# Fitting a minibinder to an ArsR-type helix-turn-helix domain

A surface that mixes charged, polar and greasy groups poses a chemical problem: a binder must cover the nonpolar parts while compensating the polar ones for the water they lose. The site studied here was of that kind, with arginines and small polar side chains lying among valines and aromatic rings. It belonged to an HTH ArsR-type domain-containing protein from unclassified Armatimonadota, and its partner was a helical minibinder of 78 residues.

Target sequence: MKAVASRSGTTQAASGPSRAVAVRTGPCPQCGMKVHADAIDHKAVETTGQLLAALGDPVRLGIIELLSQHDRLCVCDIAEAFPIGQPTVSHHLRLLREAGLVDVERRGHWAYYGLKREALKRVTQGLVRLL

Starting binder: NKASREEQEQMVARLRELSVGNPALKKVAEIAGRASRGKPSEETIAEFERGMDEVAKLDDPDPDAMDLLQLLFRSFQQ

Modelled complex:
């Protein structure tokens, strides 16, 4: 099948992020600058970036503000604070939960959300590191 | 803030998706489907709450399902 042969033209694109990029060892020929191989703490940048992406929405940041003011709130209490559809509130809570910014405690058939303050402190620390 | 009929239907549809392989959640999703088609009777609301209790007995119930059940329960009481 000739379709297999056509992949040779796309091998560079198919390598993707799984292939380590060779770090240039000498100064840039254009500007003379040299960047050290360990200049970026990639894990710290990835972690802080994921947390910032989760916080970068007015509804989600508003939920964080509510939870900073209360010990725990159920989804119904949170939904009362926003003029948006209730399935949308549940969606935002899932995104915050997946990012590790909130946790859930069960009390009977009720689920209560709380702010994971240490995770929020890590966002602040991740940004302060860049000053 | 009250769930519209469209929002109730969306939440019921999502519960049904989450109920695959979960008989307790499937049962309460079916009750929610009946309850969302008009004003539910007090007996239907009580049946739904008992279904919520059965889901809460599961070892690790899906937090998305728990949210939807709570939102629907509040909505049915209005």
């Amino acid at each position: 099948m000739k379709a297999v042969a056509s992949r040779s033209g796309t091998t560079q694109a198919a390598s993707g992020p799984s292939r380590a990029v060779a770090v240039r060892t000498g100064p840039c020929p254009q500007c003379g600058m040299k960047v050290h191989a360990d200049a970026i703490d990639h894990k710290a940048v990835e972690t802080t970036g994921q947390l910032l992406a989760a916080l970068g929405d007015p509804v989600r940041l508003g939920i964080i503000e509510l939870l900073s003011q209360h010990d725990r709130l159920c989804v119904c209490d949170i939904a009362e604070a926003f003029p948006i559809g209730q399935p949308t509130v549940s969606h935002h809570l899932r995104l915050l939960r997946e990012a590790g910014l909130v946790d859930v405690e069960r009390r009977g058939h009720w689920a209560y959300y709380g702010l994971k303050r240490e995770a929020l402190k890590r966002v602040t620390q991740g940004l302060v590191r860049l000053l | 803030n009250k769930a519209s009929r469209e929002e109730q239907e969306q939440m019921v549809a999502r519960l049904r998706e989450l109920s695959v392989g979960n008989p307790a959640l499937k049962k309460v999703a079916e009750i929610a489907g009946r309850a969302s088609r008009g004003k539910p009777s007090e007996e239907t609301i009580a049946e739904f709450e008992r279904g919520m209790d059965e889901v809460a007995k599961l070892d690790d119930p899906d937090p998305d399902a728990m949210d939807l059940l709570q939102l629907l329960f509040r909505s049915f009481q209005q």

All structures, and all judgments of whether a change strengthened, weakened or preserved binding, were computed rather than measured. Each variant carried one change and was compared with the template, meaning the best design up to that point.

## 1. M66->H

After M66->H, in the binder's fourth helix, binding was predicted to be looser. The methionine had packed against H109 in a target loop, whereas the histidine only grazed the target's R106, H109 and A111. A flat, polar ring was probably a poor substitute for a nonpolar chain in this spot.

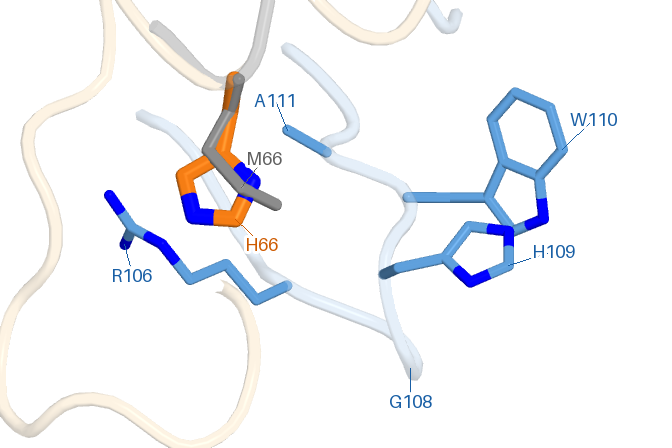
M66->H beside target R106, H109 and A111, with the old side chain gray, the new one orange and target residues blue. Only one of the repeated predictions is pictured each time, with dashes for its possible hydrogen bonds; a bond that most other predictions lack is treated as absent in the text.

## 2. D64->E

The complex with the D64->E variant was computed to be about as tight as the template's. The aspartate, in helix 4, had formed salt bridges with target R94 and R97. Glutamate kept the bridge and packing with R94 but let go of R97, and binder Q70 lost its hold on target A111. An acid paired with R94 apparently sufficed. The template kept its aspartate.

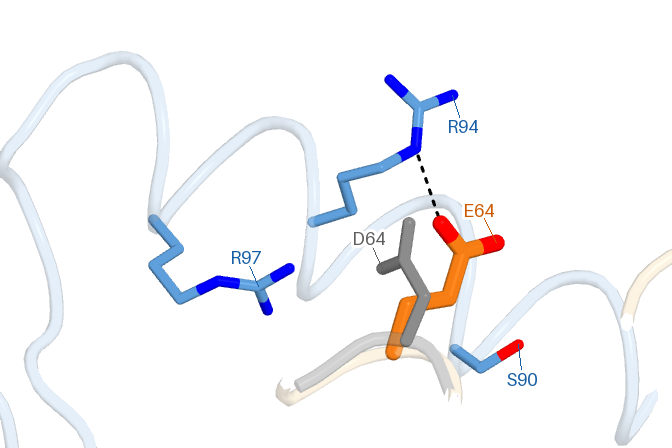
D64->E with target S90, R94 and R97.

## 3. Q10->E

Modelled with the target, the Q10->E variant seemed no different as a binder, and the change was not kept. Both side chains lay against target P87 from helix 1. Glutamine and glutamate are nearly the same shape, which presumably mattered more than charge against a proline ring.

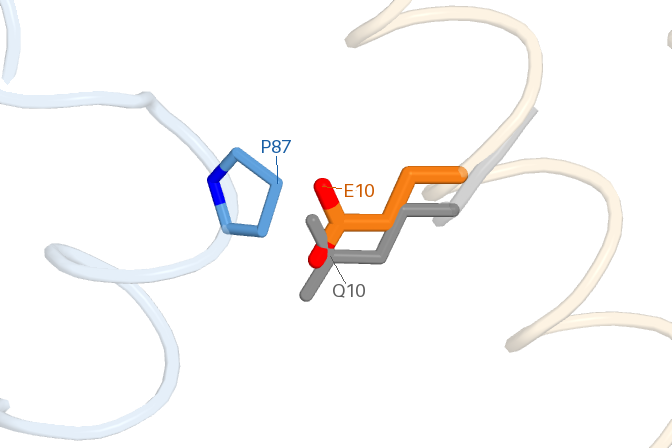
Q10->E next to target P87.

## 4. D67->I

The D67->I variant looked like a far worse binder than the template in the prediction. From helix 4, the aspartate had packed against target V75 and Y113 and hydrogen-bonded to that tyrosine. The variant could not be placed reliably on the target, so its contacts were unknown. Isoleucine cannot make such a side-chain hydrogen bond, which may have been part of the cost.

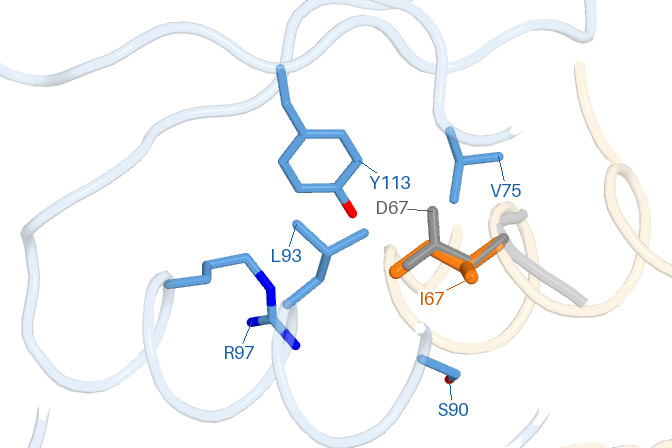
D67->I among target V75, S90, L93, R97 and Y113.

## 5. D67->E

Introduced into the template, D67->E severely impaired predicted binding. Again no trustworthy arrangement of the complex emerged to compare with the aspartate's contacts at target V75 and Y113. Glutamate retains the charge but carries it one carbon farther out, so the position seemed to demand the right reach as well as the right chemistry.

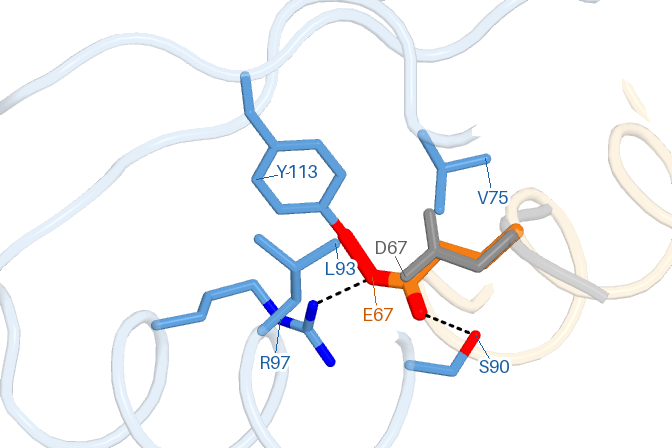
D67->E with target V75, R97 and Y113.

## 6. L71->Y

After L71->Y, the binder was expected to bind much more loosely. The leucine, in helix 4, had nestled against target V75, C76 and Q86, and the tyrosine retained only Q86. Elsewhere, binder M52 and M66 gained contact with target W110 and binder D67 made a backbone hydrogen bond with target Q86, while binder N1 and E7 lost contacts. The ring was probably too bulky and shifted the whole interface.

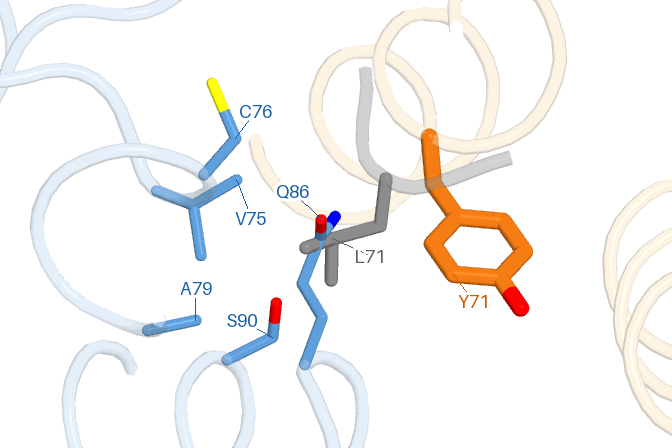
L71->Y near target V75, C76 and Q86.

## 7. L71->M

The modelled complex with the L71->M variant was less tight than the template's. Methionine reached the same target residues as leucine: V75, C76 and Q86. Binder Q70 slipped off target V75, and binder D67 gained packing on target S90. These small shifts did not clearly explain the loss, although a compact, branched leucine may have fitted better than a longer, floppier chain.

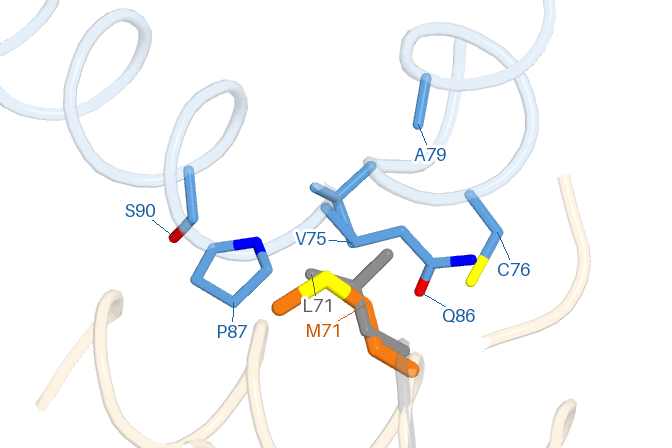
L71->M against target V75, C76 and Q86.

## 8. L58->Y

The L58->Y variant seemed, in the model, to bind as well as the template, which stayed as it was. This residue, in the loop before helix 4, hydrogen-bonded to target R106 through its backbone both before and after. A main-chain bond can survive a very different side chain.

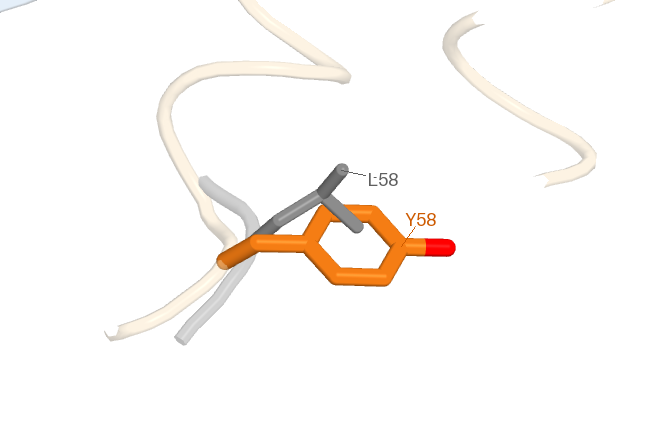
L58->Y, with no target residue near enough to be drawn.

## 9. A3->S

The A3->S variant was predicted to be neither better nor worse, and it was not carried forward. Near the binder's N-terminus, the alanine had just brushed target Q86, and the serine found no lasting partner. Binder N1 also lost hydrogen bonds with target F82 and Q86, suggesting that these bonds contributed little.

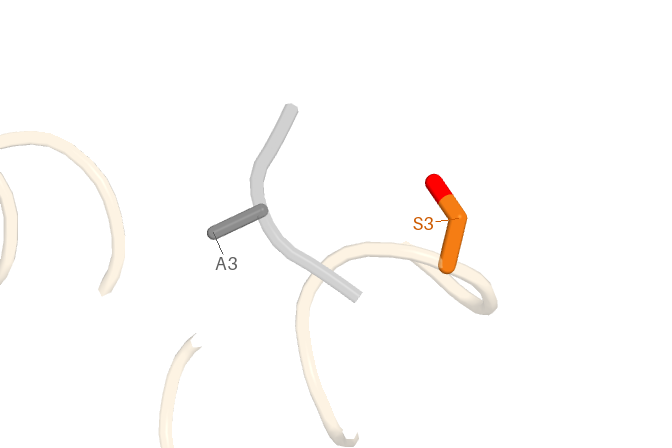
A3->S, with the old binder overlaid on the new pose and no target residue close enough to show.

## 10. D53->L

Placed in helix 3, the D53->L change weakened computed binding. The aspartate had hydrogen-bonded to target H109, whereas leucine could only pack against it, and binder E49 and M66 lost their own packing on that histidine. The polar bond may have held the ring where its other neighbours could reach it.

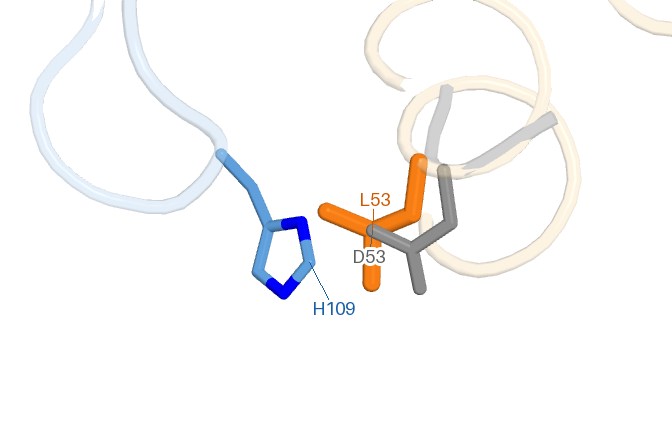
D53->L facing target H109.

## 11. M66->I

After M66->I, the binder was expected to bind as before, and the template kept methionine. Isoleucine gave up firm packing on target H109 and only skimmed H109 and A111. The histidine variant had been similarly detached yet fared worse, so contacts alone did not separate them. Nonpolar character at this helix 4 position may have been the difference.

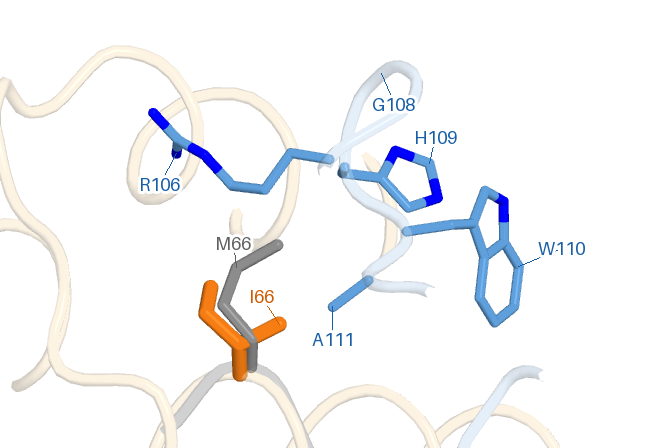
M66->I beside target H109 and A111.

## 12. D64->L

The D64->L complex was predicted to be looser than the template's. Leucine forfeited the aspartate's salt bridges to target R94 and R97 and made only glancing contact with target S90 and R94. Binder Q70 lost its hydrogen bond to the backbone of target A111, but that had also happened with the tolerated glutamate. The missing negative charge was therefore the likelier cause.

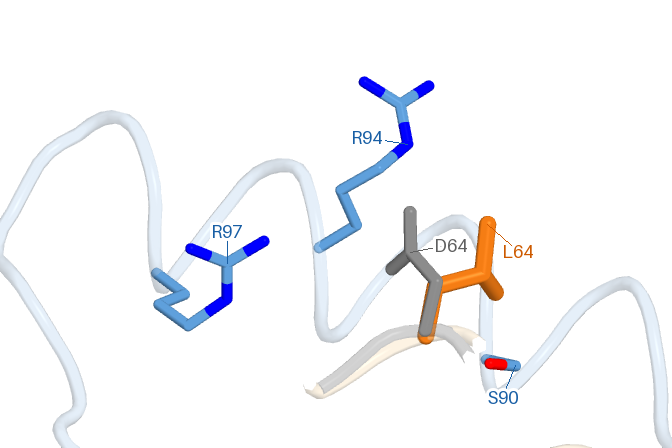
D64->L with target S90, R94 and R97.

## 13. D67->V

In the modelled complex, the D67->V variant appeared to be a weaker binder. Valine packed against target V75, S90, L93 and Y113, more widely than aspartate had, but could not hydrogen-bond to Y113. Binder L71 also left target C76, and binder D64 came near the like charge of target E98. Valine cost less than isoleucine or glutamate, perhaps because it is smaller. Together, these variants pointed to a need for a short side chain with a well-placed polar tip.

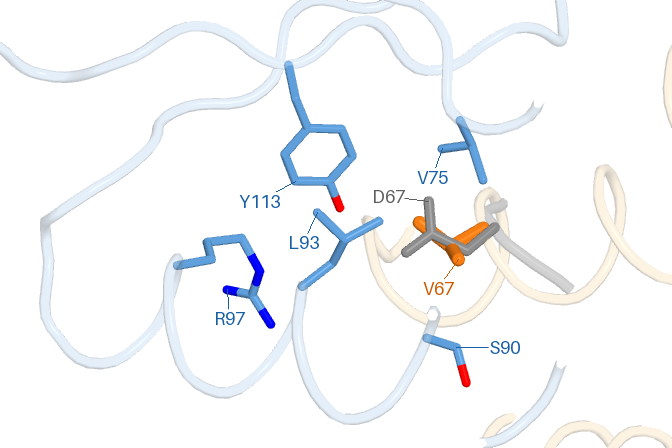
D67->V among target V75, S90, L93 and Y113.

## 14. E7->L

The E7->L variant looked worse than the template in the calculation. The glutamate, in helix 1, had packed on target G85 and P87, while leucine merely skirted G85, Q86 and P87. Binder D67 gained packing on target S90, and binder N1 lost the same bonds it had shed harmlessly with A3->S. Poorer packing by the leucine itself was thus the more plausible explanation.

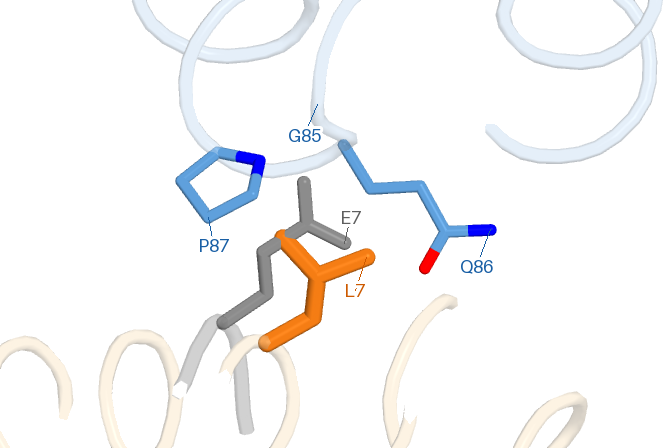
E7->L alongside target G85, Q86 and P87.

## 15. S75->N

Introduced into helix 4, S75->N boosted predicted binding. The serine had made no sustained contact, but the longer asparagine hydrogen-bonded to target Q86. Amides pair well because each can both donate and accept hydrogen bonds. Binder A3 also settled against target Q86, while binder R74 lost its salt bridge with target E80. The gains at Q86 apparently outweighed that loss, and this variant became the template.

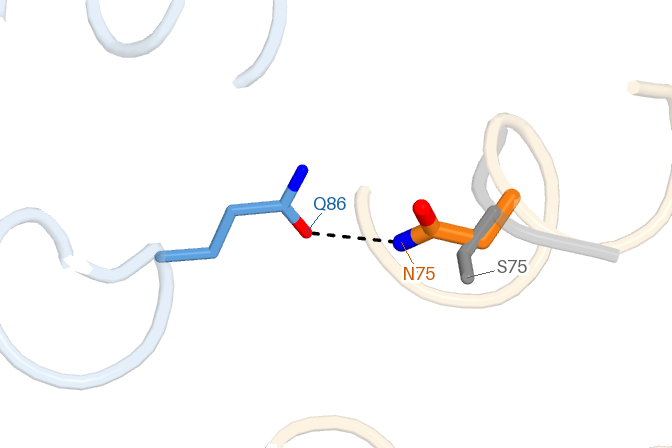
S75->N with target Q86.

## 16. D60->L

After D60->L, predicted binding stayed about level with the new template, and the change was not retained. Both side chains, in the loop before helix 4, scarcely reached target R106. Binder M66 moved from target H109 to R106, and binder D67 exchanged a salt bridge with target R97 for a hydrogen bond and packing with S90. These trades may have cancelled out.

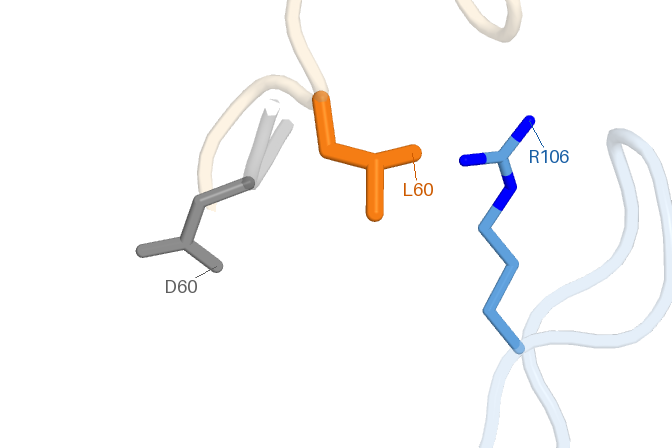
D60->L near target R106, with the old binder overlaid on the new pose.

## 17. Q70->W

The complex with the Q70->W variant was computed to be far less tight than the template's. From helix 4, the glutamine had packed on target V75, W110 and A111 and hydrogen-bonded to the A111 backbone. Tryptophan touched only C76 and W110. Binder P63 and M66 found new contacts, but binder E49 and M52 came away from target H109, and binder A3 from target Q86. Since D64->E had lost the A111 bond without penalty, the indole's bulk was the likelier problem.

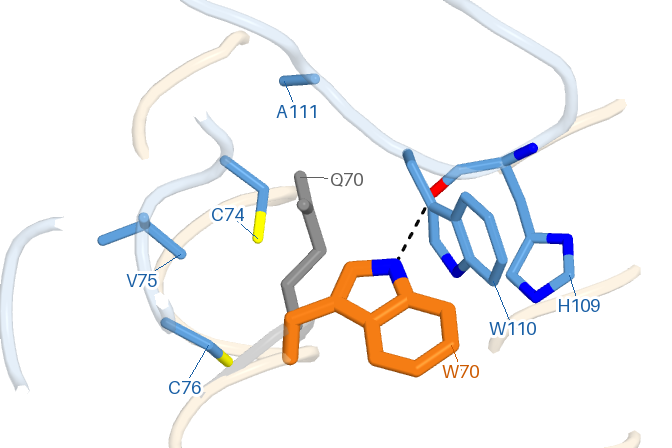
Q70->W among target V75, C76, W110 and A111.

## 18. E43->A

The E43->A variant seemed no different as a binder when modelled, and it was not adopted. Neither side chain at this helix 3 position stayed in touch with the target, so removing the charge presumably left the interface undisturbed.

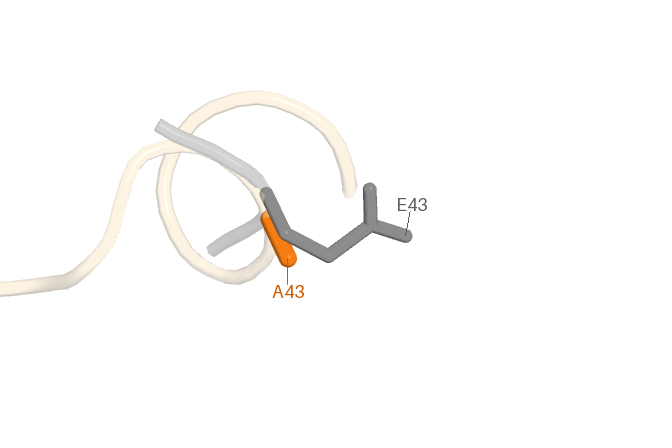
E43->A, with no target residue within drawing range.

## 19. L68->Q

The L68->Q variant was predicted to be a better binder than the template. The leucine, in helix 4, had hardly met target S90, whereas glutamine hydrogen-bonded to it. An amide probably suited that hydroxyl better than a hydrocarbon did. Binder M66 gained packing on target R106, while binder M11 left target P87, and binder D64 lost its packing on target R94 and its bridge to R97. This variant became the template.

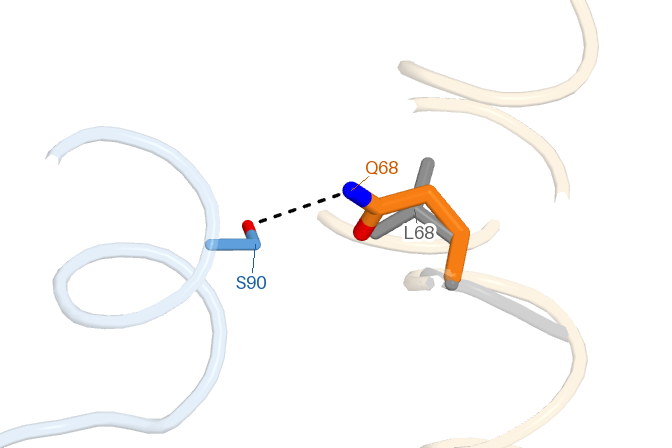
L68->Q with target S90.

## What the target wanted from a binder

The best design combined S75->N and L68->Q. It was predicted to bind far better than the starting design, and its interface was modelled with confidence.

Final binder: NKASREEQEQMVARLRELSVGNPALKKVAEIAGRASRGKPSEETIAEFERGMDEVAKLDDPDPDAMDQLQLLFRNFQQ

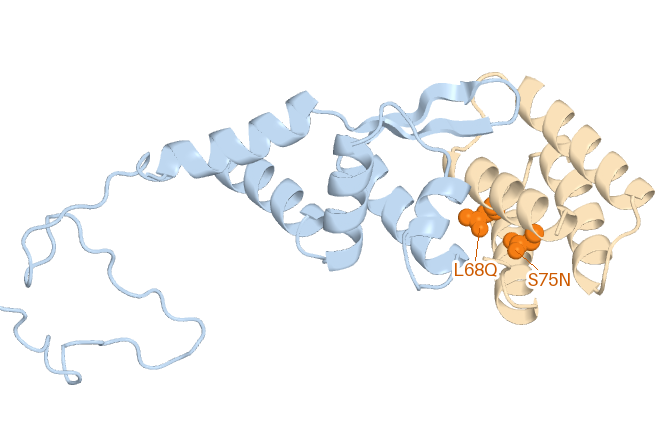
The final complex, with the target pale blue, the binder pale orange and the side chains that differ from the start as orange spheres.

Helix 4 carried most of the interface, and the predictions favored a close fit at its centre: aspartate at binder position 67 for target Y113, glutamine at 70 against target V75, W110 and A111, and leucine at 71 against target V75, C76 and Q86. Around these, they favored an acid at binder position 64 for target R94, a nonpolar chain at 66, and amides at 68 and 75 to hydrogen-bond with target S90 and Q86. Outside that helix, binder D53 at target H109 and binder E7 at target P87 were each preferred to leucine, while binder positions 3, 10, 43, 58 and 60 tolerated the changes tried.

The predictions argued against large aromatic rings at binder positions 70 and 71, against lengthening the acid at 67, and against replacing the acids at 7, 53, 64 or 67 with hydrocarbons. The computed gains came from giving polar target groups a hydrogen-bonding partner, using positions that had previously made little or no contact.